Side-chain swaps in a minibinder against Micromonospora EspC

A long strip of hydrophobic side chains, interrupted by a few charges, poses an awkward problem: a binder must cover the nonpolar surface closely without crowding it or stranding charged groups away from water. That was the situation at this mostly helical site on the excreted virulence factor EspC from Micromonospora.

Target sequence: MTSLETEAMRKAGQTISADAKSFADTVLPRIAALTLPRDAFPMFAWNLPDDYERVRQGVDDVAAALQKTMDSIGTALTTIATHYEEQERVRGENFTYQD

Starting minibinder, 81 residues: SKKKIKTLKNIKKVKKLTILIVDVLEGLENGDSAEKINKIQDKADKILNDADKKEPATKGSVKKAAGNFEVLKVLQKKLQQ

Backbone model:
């Protein structure tokens, strides 16, 4: 793996982790704010708030899982990039002994 | 690395789908027009058609998002006719 590929991988990992945090900070509060009272629906549709709440809970579950997945991938890419950079630093130390 | 690239592309799609679900729910709560909500649902349909339903890390999230939109379409129809 080249130094350019390593830096691109690190940057991608950092970007995904930042996106996960931004997503959690902006989207999760919006989901939490979706609390329709039953009287917001007309009387002939009072069974619909249960369907609304079911979808709201479903999207909360998806958002939480997505945040975890994004953070895991971001951390993995950053860790892999760090390992490659450490290997290049060790090789650079050996190379420096010749100079 | 190809496997992680496919996962990342699918994650971006699931992220967009999640935001669109919230947009629909907020739209229904706010009384947005059927035309506005239909446009959001159309965007979601396109993304769902493109999503990799077999990608191991994200297929569960794609399936859940698709199910959420099916319920949202029924809910919208009952509310807005």

Every structure and binding effect described here was computed, and none was measured.

The binder used its first and third helices. On helix 1, I11 lay against target L66, T69, M70 and I73, L25 sat among target L34, Y52, V55 and R56, and D23 and E26 formed salt bridges with target R30. Helix 3 ran past target V62, V55, L48 and F41. Each step was compared with the parent sequence, meaning the best design up to that point, and all swaps refer to binder residues.

1. T18F/L72W ranked far worse than the parent sequence. T18 on helix 1 had rested against target F23 and A63, and L72 on helix 3 against target V55. With both enlarged to aromatics, the binder could not be placed reliably. Crowding was a plausible cause, though either ring could have been responsible.

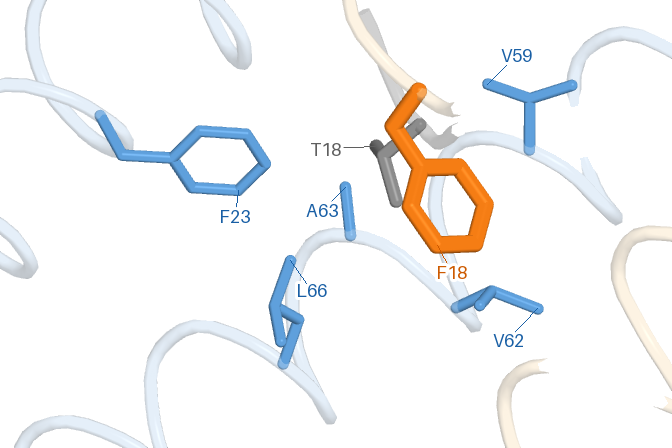
T18F, with the old side chain in gray, the new one in orange, and target residues including F23, A63 and L66 in blue. Dashes in these pictures mark polar contacts in a single prediction; the description keeps to bonds found in a majority of the models.

2. For V14Y/L25D, the predicted effect was strongly negative. Both positions lay on helix 1, where V14 had touched target L66 and L25 had occupied the patch around target L34, Y52 and V55. No trustworthy complex emerged. Burying a short carboxylate there would probably be costly, but the bulky tyrosine may also have contributed.

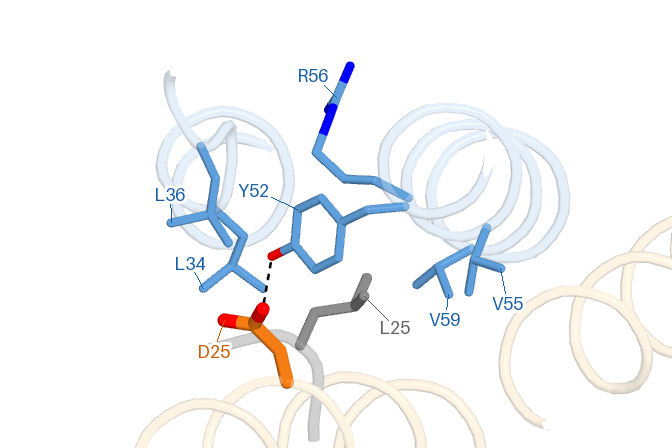
L25D among target L34, Y52, V55 and R56.

3. L25K, made alone, ranked far worse. The leucine's fit against target L34, Y52, V55 and R56 gave way to a model with no dependable binding arrangement. Lysine offers a long aliphatic stem but ends in a charge, so the likely lesson was that this patch needed a nonpolar occupant.

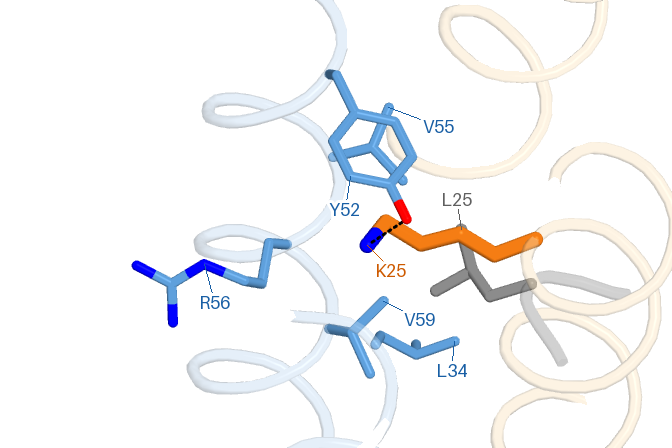
L25K with target L34, Y52, V55 and R56.

4. K15F/K78R had a negative predicted effect. F15 on helix 1 met target F23 and L66, as the lysine had, and R78 on helix 3 stayed against target L48. Elsewhere, binder I19 reached target V27, but L25 lost its backbone hydrogen bond to target Y52 and E26 left target L34. Helix 1 may have shifted unfavorably, though neither swap was tested alone.

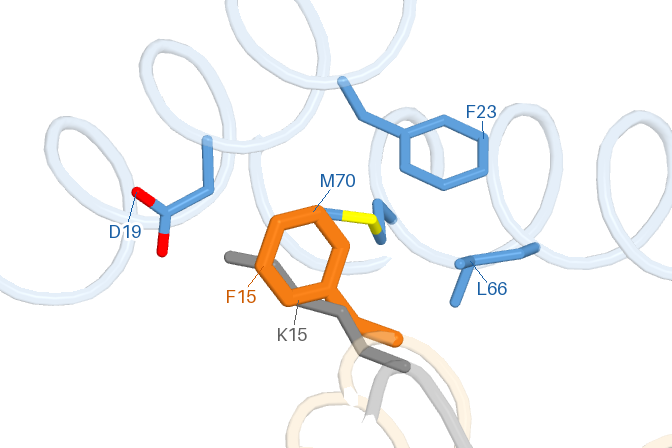
K15F beside target D19, F23, L66 and M70.

5. L25M ranked far better and became the parent sequence. Methionine kept the same target partners, L34, Y52, V55 and R56, along with the backbone hydrogen bond. One turn away, binder E29 gained contact with target L34 and T35, including a hydrogen bond to the T35 backbone, while binder T18, E26 and L79 lost some packing. The flexible, unbranched side chain probably let this end of helix 1 settle against the target loop while keeping the patch nonpolar.

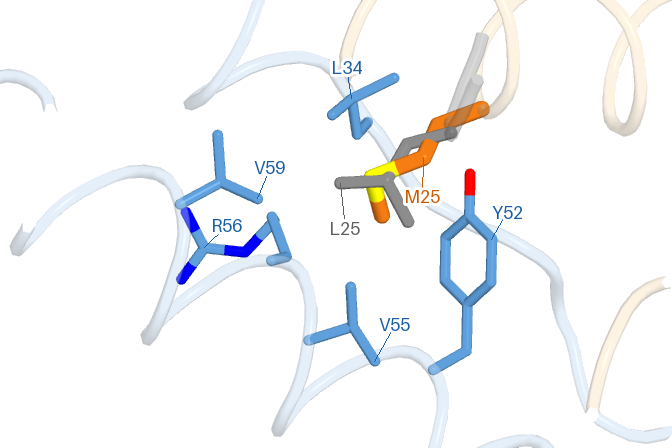
L25M surrounded by target L34, Y52, V55, R56 and V59.

6. The predicted effect of V22I/L75I was positive, and both swaps were carried forward. On helix 1, I22 retained target R30 and I31 and extended to V27, as its extra carbon might allow. On helix 3, I75 kept target D51 and Y52 but gave up L48, while nearby binder L72 picked up target Y52. Fuller nonpolar coverage could explain the gain, but the credit belonged to the pair.

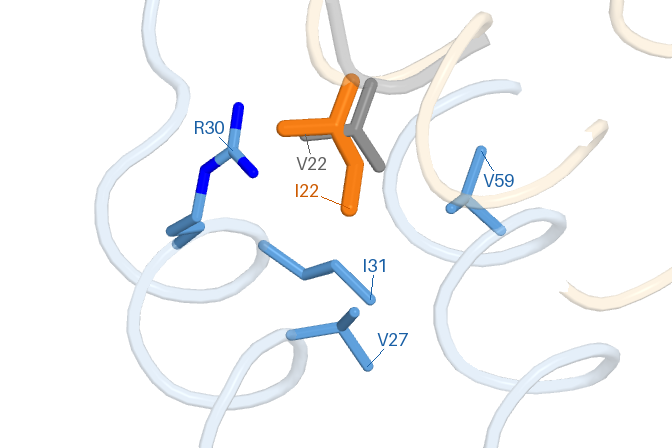
V22I next to target V27, R30, I31 and V59.

7. L8F left the ranking essentially unchanged and was not kept. The phenylalanine, early in helix 1, touched target I16 and I73 just as leucine had, and binder K15 lost contact with target M70. There appeared to be room for a ring, but it found no new partner.

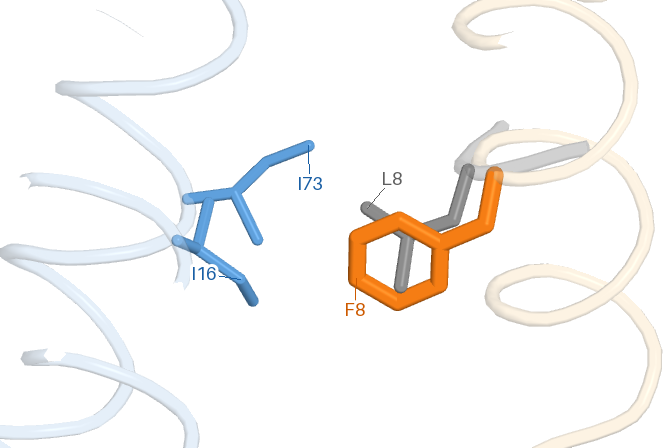
L8F with target I16 and I73.

8. With L8R/I75S, the design ranked worse. R8 made no lasting contact where leucine had covered target I16 and I73. S75 only grazed target L48 and D51, whereas isoleucine had lain against D51 and Y52, and binder L72 moved from target Y52 to V55. Stripping hydrophobic surface from both ends of the interface probably outweighed the packing gained elsewhere, although each swap's share was unknown.

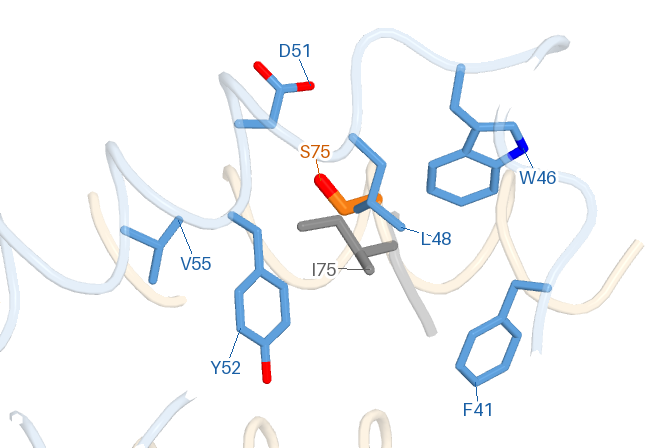
I75S near target F41, L48, D51 and Y52.

9. I22L ranked level with the parent sequence, so isoleucine stayed. Leucine held on to target V27, R30 and I31 and added L34, while binder T18 also reached target V27. The added contacts brought no predicted benefit, suggesting that either isomer filled this space adequately.

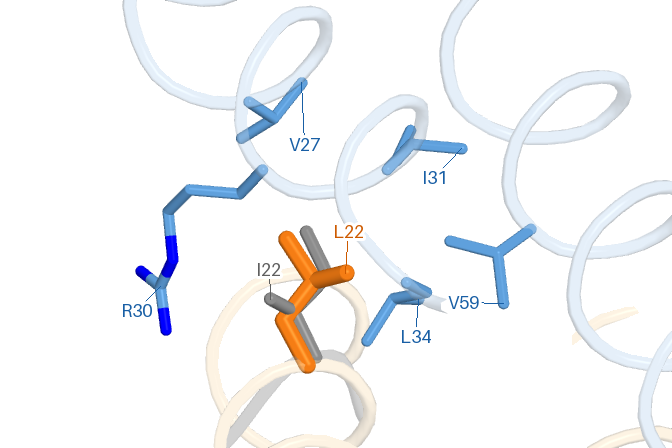
I22L alongside target V27, R30, I31 and L34.

10. K4L/A65L had a positive predicted effect, and the pair entered the parent sequence. Near the start of helix 1, K4 had scarcely reached target L77, and on helix 3, A65 had only brushed target V62. Each leucine now made firm contact with that same partner. Binder S61 also gained target V62, and N68 and L72 gained target V55. Both swaps plausibly helped by covering loosely attended aliphatic side chains, but their contributions were not separated.

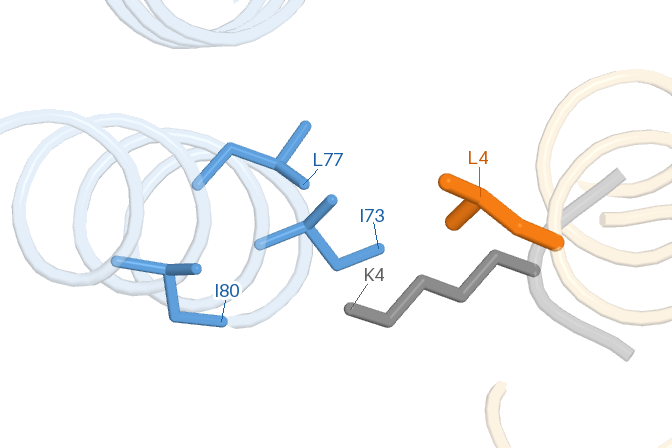
K4L beside target I73, L77 and I80.

11. I21E/D23E was neutral in the ranking and was set aside. On helix 1, I21 had leaned on target V59, whereas E21 only skimmed target V55 and V59. E23 remained near target R30 without the salt bridge that D23 had made. Binder N68 gained a hydrogen bond to the backbone of target V55, but I11 and K15 lost target L66, and K64 lost its salt bridge to target D61. The contacts did not explain why these losses cost so little.

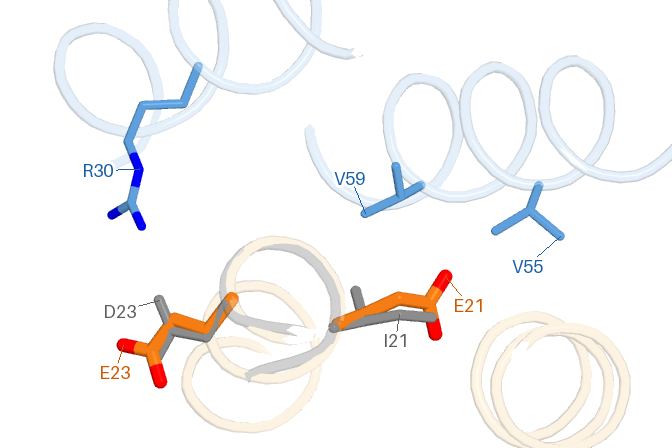
I21E/D23E with target R30, V55 and V59.

12. M25V/L72K produced a large negative predicted effect. M25 had spanned target L34, Y52, V55 and R56, and L72 had covered target Y52 and V55 from helix 3. The variant gave no credible bound structure. Shortening one side chain and charging the other probably undermined the same hydrophobic patch from two sides.

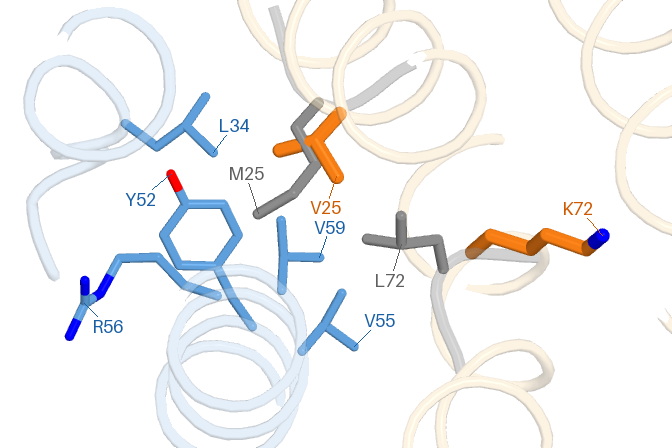
M25V/L72K around target L34, Y52, V55 and R56.

13. K78W made no appreciable difference to the ranking, and lysine was retained. Near the end of helix 3, tryptophan kept the contact with target L48 and added target F44 and A45. At this edge of the site, the extra surface may have been too exposed to water to pay off.

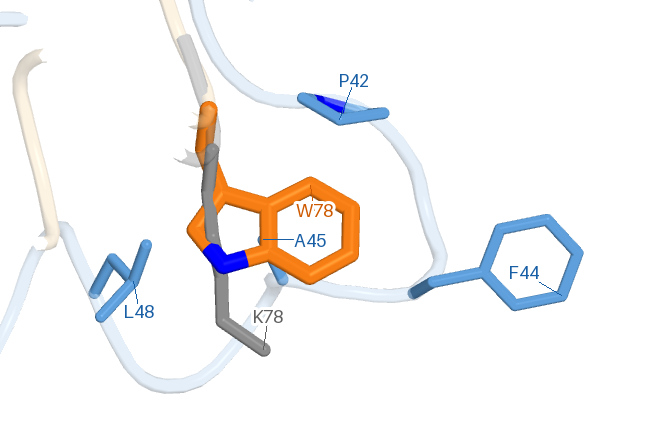
K78W next to target P42, F44, A45 and L48.

14. V14I/A57V ranked about the same, leaving the parent sequence in place. I14 touched target L66 as valine had, and V57, in a binder loop, remained as marginal to target T69 as alanine. Binder L4 gained target I73, but neither enlarged side chain found a new partner, which fit the flat result.

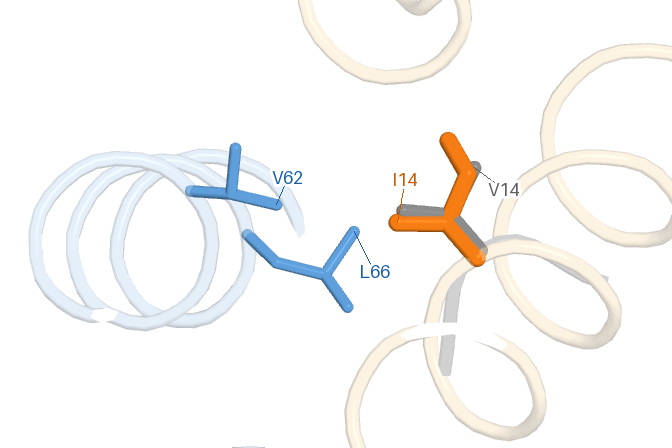
V14I near target V62 and L66.

15. The predicted effect of K64E/N68S was neutral, and neither helix 3 swap was adopted. E64 lost the salt bridge to target D61 but still lay along target G58 and V62, and S68 preserved the contact with target V55. Since even a charge reversal was tolerated, that salt bridge probably contributed little, as is common for ion pairs exposed to water.

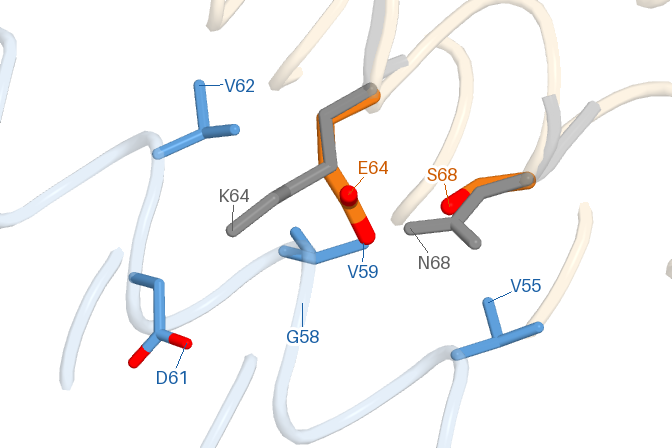
K64E/N68S with target V55, G58, D61 and V62.

16. M25V/E26Q ranked far worse than the parent sequence. V25 still touched target L34 and Y52 but lost V55, R56 and the backbone hydrogen bond to Y52. Q26 replaced the salt bridge to target R30 with a hydrogen bond, and binder E29 and L72 both lost their packing against target Y52. Short, beta-branched valine seemed unable to span the patch, consistent with step 12, although it was never tested alone and the lost charge may have mattered too.

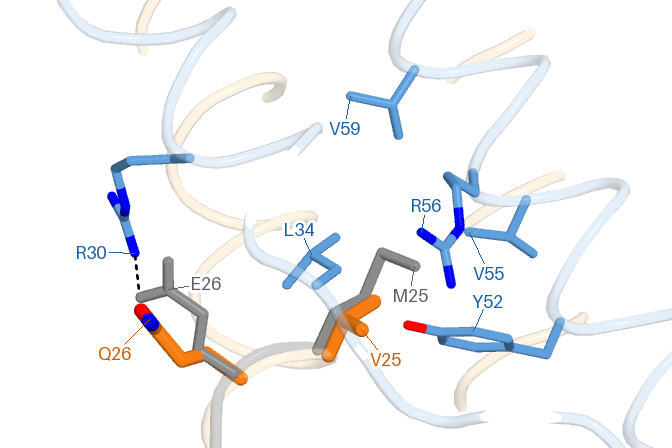
M25V/E26Q among target R30, L34, Y52, V55 and R56.

The best design overall was the one from step 10. It carried K4L/V22I/L25M/A65L/L75I and ranked far better than the start, with a confidently predicted interface.

Final sequence: SKKLIKTLKNIKKVKKLTILIIDVMEGLENGDSAEKINKIQDKADKILNDADKKEPATKGSVKKLAGNFEVLKVIQKKLQQ

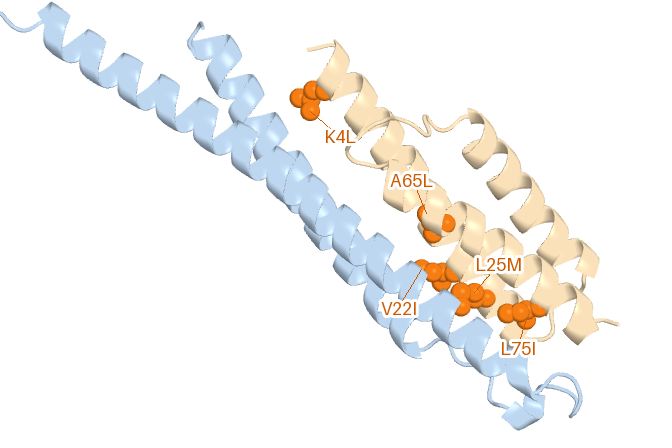
The whole final complex, with the target in pale blue, the binder in pale orange and the side chains that differ from the start as orange spheres.

Above all, the predictions favored a long, flexible, nonpolar side chain at binder position 25, facing target L34, Y52, V55 and R56. Methionine ranked far above leucine, while lysine, and every pair containing aspartate or valine there, ranked far worse than its parent sequence.

Around that anchor, they favored medium-sized aliphatic residues on the binder: isoleucine or leucine at 22 against target V27 and I31, and L72 and I75 beside target Y52. Farther along, leucines at 4 and 65 helped as a pair, covering target L77 and V62, and either leucine or phenylalanine suited position 8. Binder E26 was prudent to keep opposite target R30, whereas the salt bridges from binder D23 and K64 appeared dispensable.

Besides charge or short side chains at 25, the combinations to avoid for predicted binding were aromatics at 18 and 72, lysine at 72 with valine at 25, polar replacements at 8 and 75, and K15F/K78R. Extra bulk at 8, 14, 57 or 78 was tolerated but brought no predicted gain.